User: I have an antibody Fv directed at a plant invertase/pectin methylesterase inhibitor from Trifolieae, possibly a single domain of it.

Target: MVSDILQNATNTLNYIQVLVSQTKDLQLQRKLSICAETYIPLVKTVLPQAIDSINQKKYGLAAYSMVYIGKEIDSCNKQFSSSPLGDRTSFLHKLLDIAAAILKQLISG

Starting design: VH: QVQLKESGPGLVAPSQSLSITCTVSGFDIAIAWINWVRQPPEKGLEWLGMILILDGVEYNSALKSRLSITKDNSKSQVFLKMNSLQTDDTARYYCAMVIRTRNGEYWGQGTLVTVSA VL: NIMMTQSPSSLAVSAGEKVTMSCKSSQSLLDSDNENTYLAWYQQKPGQSPKLLIYWASTRASGVPDRFTGSGSGTDFTLTINSVQTEDLAVYYCHQYLLGHTFGGGTKLEIK

Modelled complex:
């Protein structure tokens, strides 16, 4: 589950890189760069640490990370009235919601 | 702690090129926004350009044809090149780094560049 | 390009007095998509590099005293120093970062 989230966040970051390279619209380029600033730490640090937390059975820390990641993704989306990332963000949010629910159940078990 | 330091030639002849290096310590420039700003003696600030995350670059439209901004993430350095210098390009040249929270906006001390025959 | 006009070009006040200075842009600095206003204020003390005071028109940067207040919207912006201190001697620049980057001409503040 969280490995799928990391893969989807990585794919989204790669797509942001493609869009930045393709656009001549400076405002769009700036907004996509804000999104890259959001996604790079998520892919390189936050999600790998969440996976490590799960491996150590620290399910509360991992659940918190899922909520944190959702807020960071929202800050990228707020740059646009109609996101150029399409359904990638809503799909990633669904994965985060599912992961958070599962992790919360594991805390009580 | 974050520090920026500009290193440039000091004196340059007209029609020649300017190269300035901004060396950044204490932060990974791959995830930072680096601006170049200049200030002629006893005058105001003029933005020259900005290098974005993912290697996007934005230039002051009035100067774009003479400017090039690049970086080397592994050396933690950002480079400004300006061609076809004139005497009115005499200024103190600054690099400034913006970090996501704006709590981390950092400026170098600037380097004086004098364009004189 | 977006033009930025600051007024007055200079002023002098006594310590403890309230100071206001104006910045006007040639077009709105509001991004209707994200609802942010792309206006910043900088302070430059003699012999020093510029220092960010205010961003998003009214948000104080970390470590900036609360006597500094940014206000305004659209095209009209104000920096207010509620009770001027002697260390506030500086030139103050407004700065738009919506389309390119443009600094205003500056307002020089002197303390009598």
């Amino acid at each position: 589950m969280v490995s799928d989230i990391l893969q989807n966040a990585t794919n989204t970051l790669n797509y942001i890189q493609v869009l930045v390279s393709q656009t001549k619209d400076l405002q769009l380029q700036r907004k996509l760069s804000i999104c890259a600033e959001t996604y790079i730490p998520l892919v390189k640090t936050v999600l790998p640490q969440a996976i490590d937390s799960i491996n150590q059975k620290k399910y509360g820390l991992a659940a918190y990370s899922m909520v944190y990641i959702g807020k960071e993704i929202d800050s990228c989306n707020k740059q646009f009235s109609s996101s150029p990332l399409g359904d990638r963000t809503s799909f990633l949010h669904k994965l985060l919601d599912i992961a958070a629910a599962i992790l919360k159940q594991l805390i009580s078990g | 702690q974050v520090q920026l330091k500009e290193s440039g030639p000091g004196l340059v002849a007209p029609s020649q090129s300017l190269s300035i290096t901004c060396t950044v310590s204490g932060f990974d420039i791959a995830i930072a926004w680096i601006n170049w700003v200049r200030q002629p003696p006893e005058k105001g600030l003029e933005w020259l350009g900005m290098i974005l995350i993912l290697d996007g670059v934005e230039y002051n439209s009035a100067l774009k044809s003479r400017l090039s901004i690049t970086k080397d993430n592994s050396k933690s350095q950002v480079f400004l090149k300006m061609n076809s210098l004139q005497t009115d390009d005499t200024a103190r040249y600054y690099c400034a780094m913006v970090i996501r929270t704006r709590n981390g906006e950092y400026w170098g001390q600037g380097t004086l560049v004098t364009v004189s025959a | 390009n977006i033009m930025m006009t600051q007024s007055p070009s200079s002023l002098a006040v006594s310590a403890g007095e309230k100071v206001t200075m104006s910045c006007k842009s040639s077009q709105s600095l509001l991004d209707s998509d994200n609802e942010n206003t792309y206006l910043a204020w900088y302070q430059q003390k003699p012999g020093q590099s510029p220092k960010l005071l205010i961003y998003w028109a009214s948000t104080r940067a970390s470590g900036v005293p609360d006597r500094f207040t940014g206000s305004g919207s659209g095209t009209d912006f104000t920096l207010t120093i509620n009770s001027v201190q002697t260390e506030d001697l500086a030139v103050y620049y407004c700065h738009q970062y919506l389309l390119g980057h443009t600094f205003g001409g500056g307002t020089k503040l002197e303390i009598k």

How does it sit?

Expert: The structures and binding effects here are plausible, but all are computed, not measured. Numbering is sequential along each chain; H: and L: mark the binder's heavy and light chains, and unprefixed residues are the target's.

The Fv covers a mostly helical surface. Heavy-chain loops lie against Val20, Ser33, Ala36, Glu37 and Ile40. H:Glu58 and the backbone of CDR-L3 hold Arg30, while two CDR-L1 aspartates pair with Lys31.

User: L:His101 hydrogen-bonds to Arg30. Does L:H101Y improve or worsen binding?

Expert: Neither; it looks neutral in the predictions. Tyrosine rests against Arg30 instead, and heavy-chain hydrogen bonds to Ser33 and Glu37 disappear. Packing may compensate. The starting design remains the baseline, the best so far.

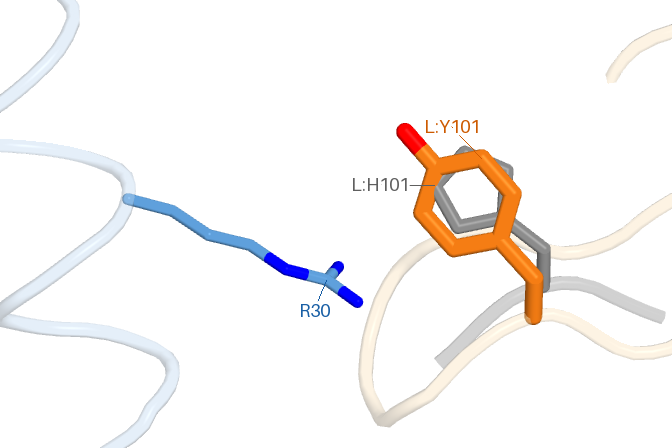
L:H101Y beside Arg30, with the old side chain gray, the new one orange and target residues blue. Dashes in these pictures mark polar contacts in a single prediction; only those that persist from model to model count as bonds in the text.

User: H:Glu58 touches Leu26 and forms a salt bridge with Arg30. Is the H:E58L variant better, worse or the same?

Expert: Far worse, as modelled, with no reliable pose. Leucine could suit Leu26 but cannot balance the charge of Arg30, so the salt bridge probably matters.

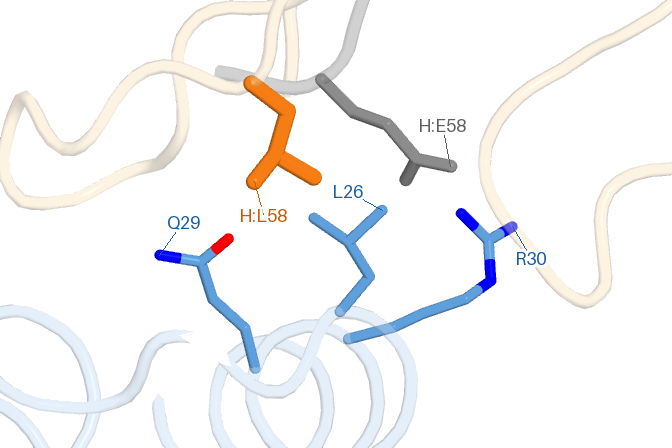
H:E58L with Leu26, Gln29 and Arg30.

User: H:Leu54 lies against Gln17, Val20 and Ala36, and L:Asn34 hydrogen-bonds to Gln79. Imagine H:L54G with L:N34Y. How would affinity compare?

Expert: Predicted affinity is much lower, and the placement becomes uncertain. Glycine removes a hydrophobic contact and tyrosine puts bulk where a small amide sat; either could be responsible.

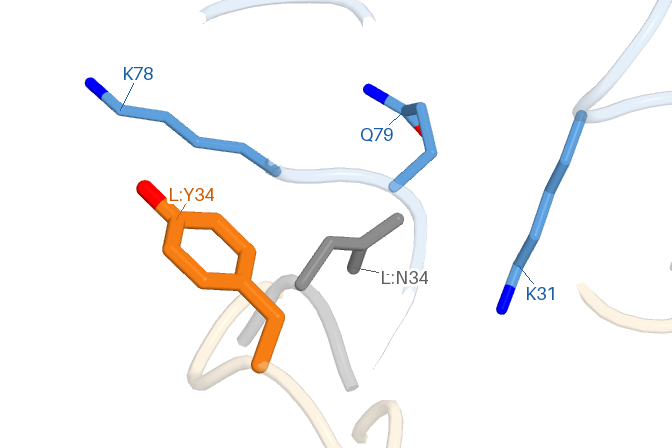
L:N34Y laid onto the earlier design's pose, near Lys31, Lys78 and Gln79.

User: H:Gly56 only grazes Gln29. Does H:G56P outperform the baseline?

Expert: Yes, by a large predicted margin. Proline nestles against Val20 and Gln29, although H:Trp33 loses its hydrogen bond to Glu37. The ring likely fills empty space and may stiffen CDR-H2. This becomes the baseline.

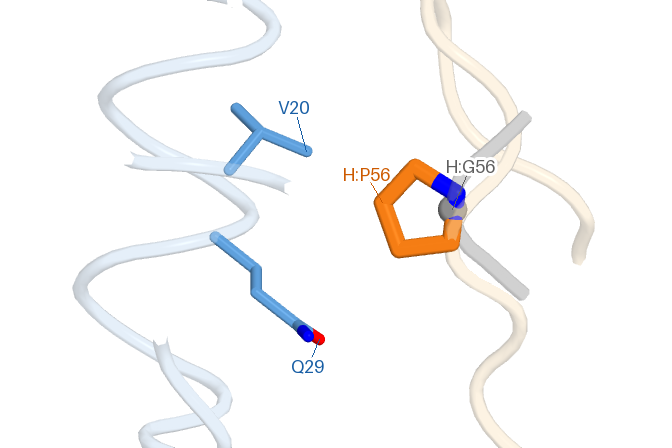
H:G56P with Val20 and Gln29.

User: H:Leu52 contacts Gln29, Arg30 and Ser33. H:Ile53 touches Glu37, and its backbone hydrogen-bonds to Ser33. Should I expect H:L52Q with H:I53T to change binding?

Expert: Expect a change for the better. Glutamine only brushes leucine's partners, while threonine keeps its position's contacts and adds Ala36. H:Trp33 gains a hydrogen bond to Ser33, and H:Arg100 settles against Glu37. Polar side chains may suit this partly polar patch, but neither substitution can take the credit alone. Both join the baseline.

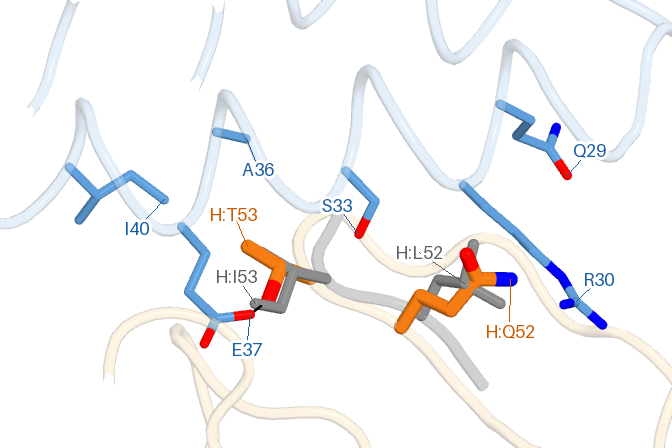
H:L52Q and H:I53T with Gln29, Arg30, Ser33, Ala36, Glu37 and Ile40.

User: L:Leu98 makes backbone hydrogen bonds to Gln27 and Arg30. Would L:L98Y be worth keeping?

Expert: Not especially; predicted binding barely changes, so leucine stays. Tyrosine makes the same bonds, presumably because they depend little on the side chain.

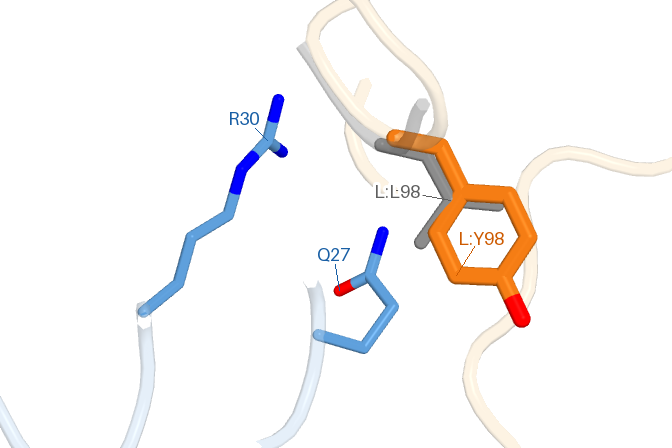
L:L98Y with Gln27 and Arg30.

User: H:Ile31 rests on Ile40 and Pro41, and L:Leu99 on Gln27. Does H:I31T with L:L99W help or hurt?

Expert: It hurts predicted binding. Threonine keeps Ile40 but loses Pro41, and tryptophan still meets Gln27. H:Arg100 gains a salt bridge with Glu37, but L:Gly100 loses its backbone bond to Arg30. Reduced hydrophobic contact or a disturbed CDR-L3 could explain the decline.

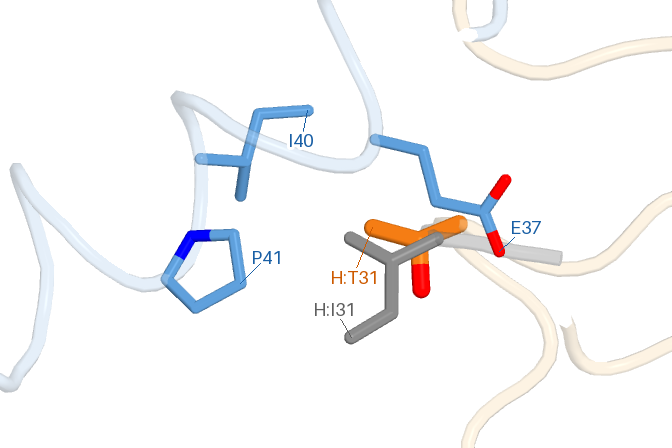
H:I31T with Glu37, Ile40 and Pro41.

User: L:Asp33 pairs with Lys31 and hydrogen-bonds to Ser81. Is L:D33Y better, worse or the same when combined with H:I31R, at the Ile40 and Pro41 contact?

Expert: Much worse in the model, which finds no convincing pose. One substitution removes a salt bridge and the other brings charge to a nonpolar patch, so both are suspects.

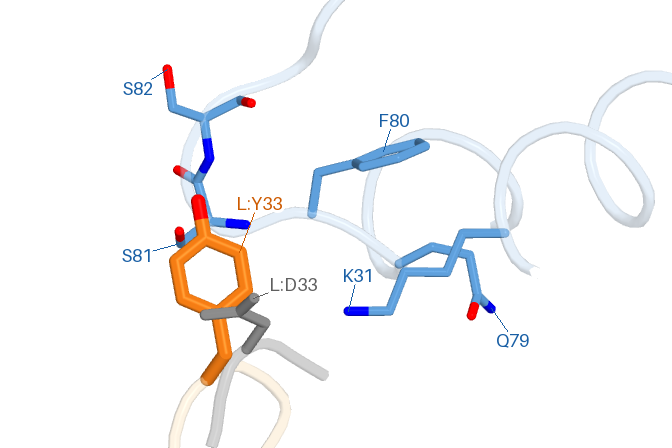
L:D33Y laid onto the earlier design's pose, near Lys31, Gln79, Phe80, Ser81 and Ser82.

User: L:Tyr38 just reaches Gln79. How would affinity compare with L:Y38W?

Expert: It is predicted to be lower. Tryptophan makes only a glancing contact with Ile34, and the contacts don't explain the drop.

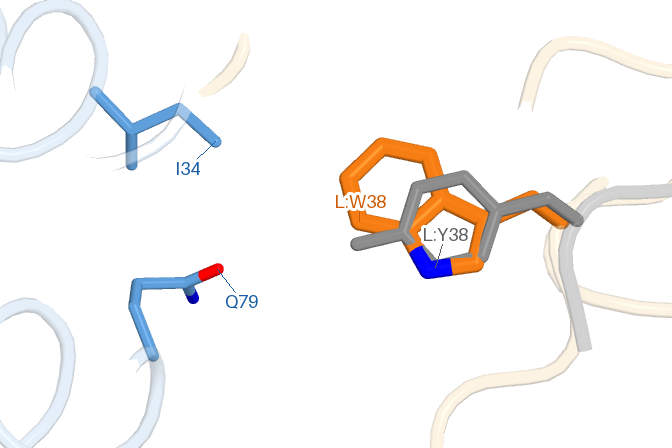
L:Y38W with Ile34 and Gln79.

User: Does H:I31E, replacing the isoleucine on Ile40 and Pro41, outperform the baseline?

Expert: No, it underperforms badly in the predictions. Glutamate finds no stable partner, H:Thr53 loses its backbone bond to Ser33, and H:Trp33 shifts toward Glu37. This patch seems to prefer a hydrophobic side chain, consistent with the threonine and arginine variants. Nearby Glu37 may also repel the acid.

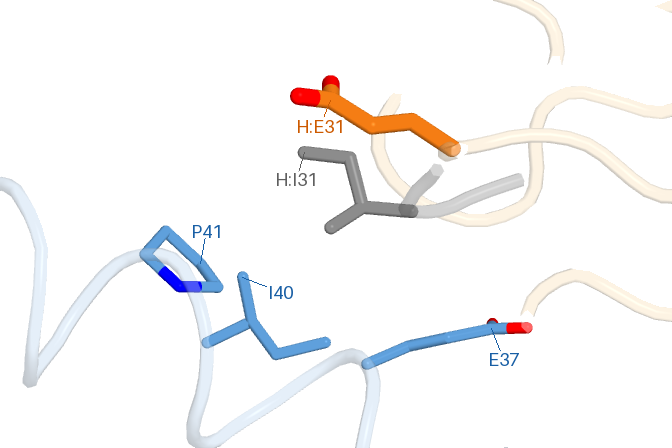
H:I31E with Glu37, Ile40 and Pro41.

User: H:Ala32 has no lasting target contact, while H:Thr53 meets Ser33, Ala36 and Glu37. Would H:A32S with H:T53G leave binding intact?

Expert: No, computed binding falls sharply. Serine also stays clear of the target. Glycine's backbone bonds to Glu37 instead of Ser33, its packing is gone, and H:Leu54 leaves Gln17. A looser CDR-H2 is a likely cause, though serine may contribute.

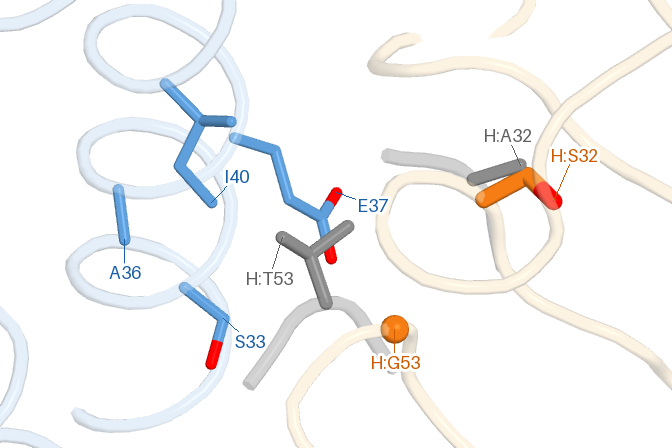
H:A32S and H:T53G with Ser33, Ala36, Glu37 and Ile40.

User: L:Asp31 forms a salt bridge with Lys31, and L:Leu98 bonds to Gln27 and Arg30. Is L:D31S with L:L98Y worth adopting?

Expert: No, predicted binding declines steeply. Tyrosine retains the backbone bonds, but serine loses Lys31, and L:Asp33 lets go of Ser81. Since L:L98Y alone is neutral, the evidence points to L:D31S, probably through the lost charge pair.

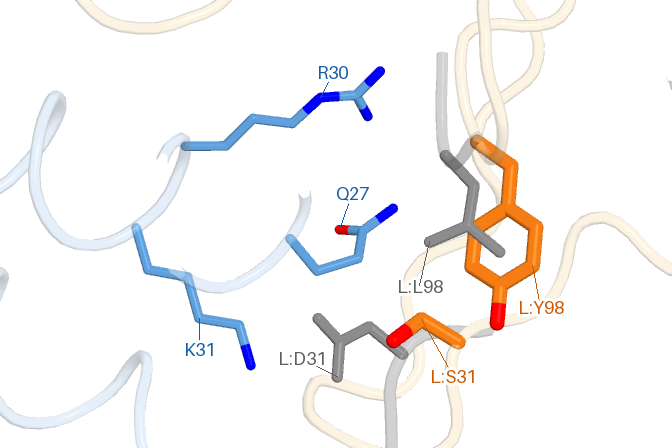
L:D31S and L:L98Y with Gln27, Arg30 and Lys31.

User: Does H:T53Y, at the threonine touching Ser33, Ala36 and Glu37, improve or worsen binding?

Expert: It greatly worsens predicted binding, leaving no dependable pose. Isoleucine and threonine both fit here, so the ring is probably too large to sit this close to the helix.

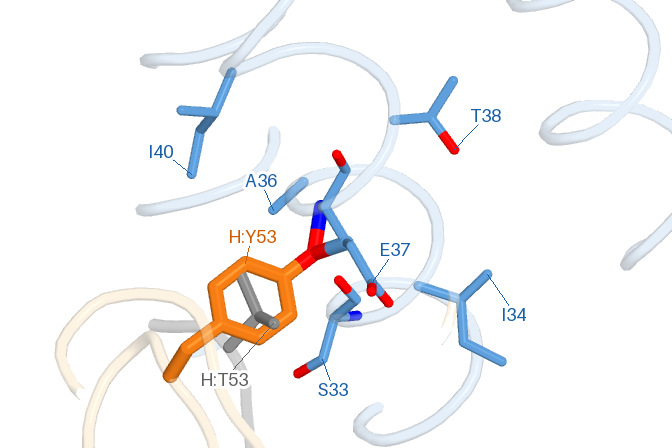
H:T53Y with Ser33, Ile34, Ala36, Glu37, Thr38 and Ile40.

User: H:Trp33 lies against Arg30, Ser33 and Ile34, and hydrogen-bonds to Ser33. Is H:W33A better, worse or the same?

Expert: Better, by prediction. Alanine hardly touches Glu37, but its neighbors adjust: H:Ile31 reaches Glu37, H:Gln52 packs against Ser33, and H:Arg100 hydrogen-bonds to Ser33, giving up its backbone bond and packing with Glu37. L:Asn34 also loses its bond to Gln79. Removing the bulky ring may let the surrounding loops seat better. This is the new baseline.

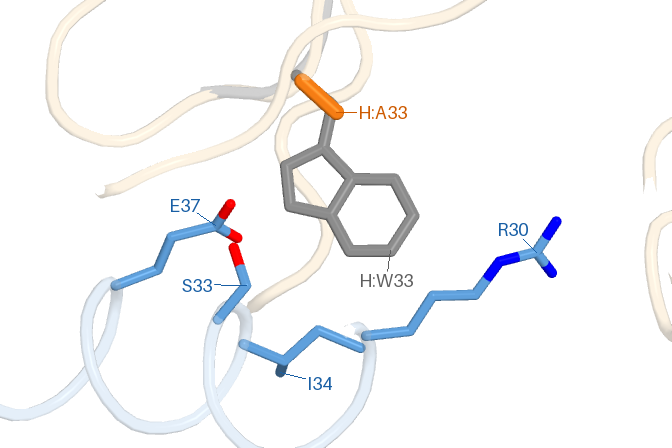
H:W33A with Arg30, Ser33, Ile34 and Glu37.

User: H:Ala32 now skims Glu37. Imagine a variant differing only by H:A32V. How would it compare?

Expert: Expected affinity is roughly unchanged, so alanine stays. Valine also just skims Glu37, apparently adding no useful contact.

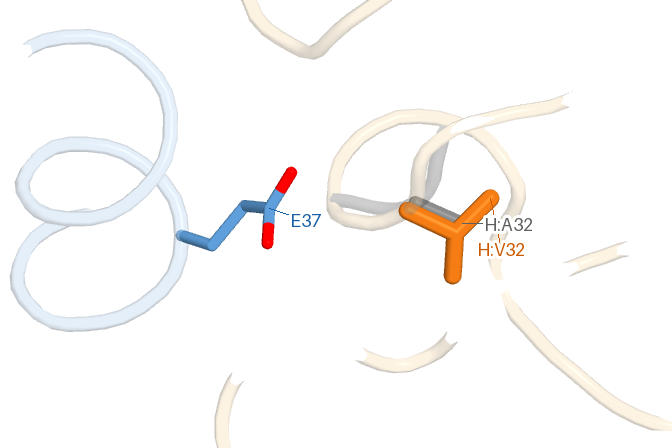
H:A32V beside Glu37.

User: L:Gly100 hydrogen-bonds to Arg30 through its backbone. Does L:G100Y outperform the baseline?

Expert: No, they are predicted to perform alike, and glycine stays. Tyrosine keeps the bond and reaches Leu26, but H:Glu58 loses Leu26 and L:Leu99 loses Gln27. Gains and losses may cancel.

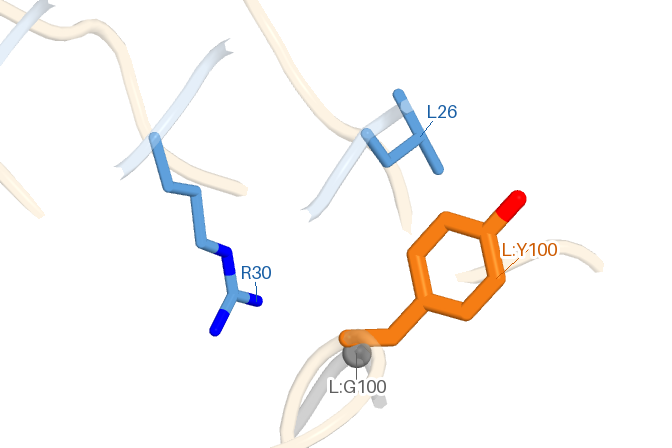
L:G100Y with Leu26 and Arg30.

User: L:Tyr97 also bonds to Arg30 through its backbone. Should I expect L:Y97R to change binding?

Expert: Expect it to stay intact, leaving the baseline as it is. Arginine preserves the bond, which probably explains the tolerance. CDR-L1 picks up contacts with Gln79 and Phe80, while CDR-H2 sheds packing with Leu26 and Ser33.

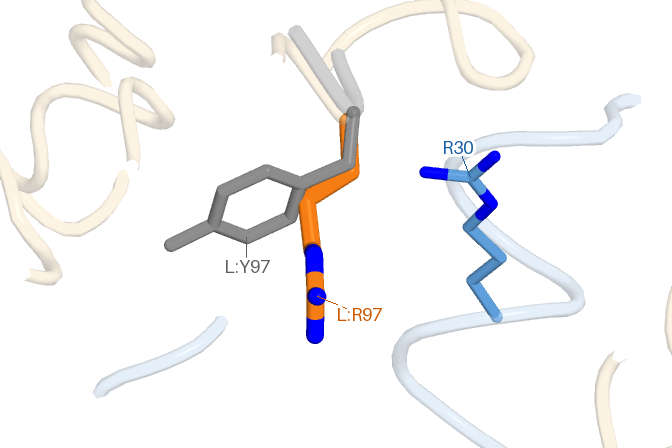
L:Y97R beside Arg30.

User: H:Arg100 hydrogen-bonds to Ser33, touches Ile34 and forms a salt bridge with Glu37. L:Leu99 rests on Gln27. Would H:R100L with L:L99H be worth keeping?

Expert: No, modelled binding declines. Leucine lies against Ile34 and Glu37 and makes a backbone bond to Glu37, but the salt bridge and Ser33 bond are gone, and H:Ile31 leaves Glu37. Histidine adds a hydrogen bond to Gln27. Losing arginine's polar contacts is a plausible cause, though the substitutions aren't tested separately.

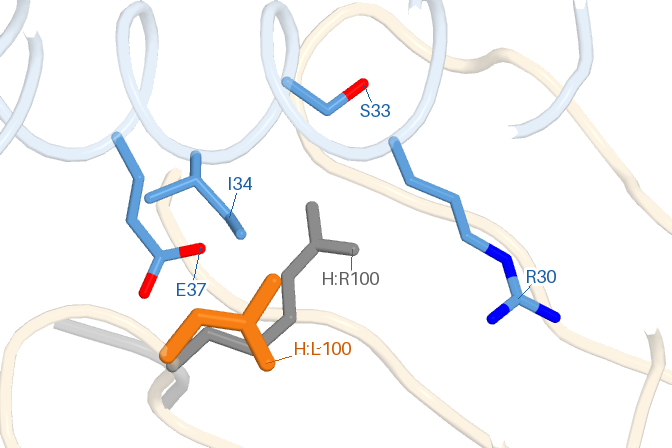
H:R100L with Arg30, Ser33, Ile34 and Glu37.

User: Which design is best overall?

Expert: The one carrying H:W33A, H:L52Q, H:I53T and H:G56P. It is predicted to bind far better than the start, with a confidently modelled interface.

Final design: VH: QVQLKESGPGLVAPSQSLSITCTVSGFDIAIAAINWVRQPPEKGLEWLGMIQTLDPVEYNSALKSRLSITKDNSKSQVFLKMNSLQTDDTARYYCAMVIRTRNGEYWGQGTLVTVSA VL: NIMMTQSPSSLAVSAGEKVTMSCKSSQSLLDSDNENTYLAWYQQKPGQSPKLLIYWASTRASGVPDRFTGSGSGTDFTLTINSVQTEDLAVYYCHQYLLGHTFGGGTKLEIK

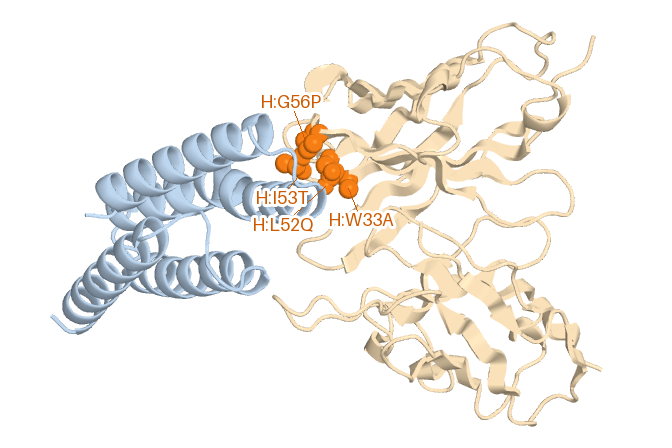
The whole final complex, with the target pale blue, the binder pale orange and side chains that differ from the start as orange spheres.

User: What does this target want from a binder?

Expert: The predictions favor matched charges along its helical face: an acid at H:58 for Arg30, and one at L:31 for Lys31. Variants that change several residues together also support keeping L:Asp33 for Lys31 and H:Arg100 for Glu37, though less firmly.

They favor a hydrophobic side chain at H:31, over Ile40 and Pro41, and proline at H:56, against Val20. Leucine at H:54 covers Ile16, Val20 and Ala36, although its contribution isn't isolated. Near Ser33, modest size does well, with alanine at H:33 and threonine at H:53, alongside glutamine at H:52. CDR-L3 holds Arg30 mainly through its backbone, and the single substitutions at L:97, L:98 and L:100 make little difference.

They argue against removing the acids that meet Arg30 and Lys31, placing charge at H:31, putting bulky rings at H:33 or H:53, and using tryptophan at L:38. Glycine at H:53 or H:54 also looks risky, though each appears only with a second substitution.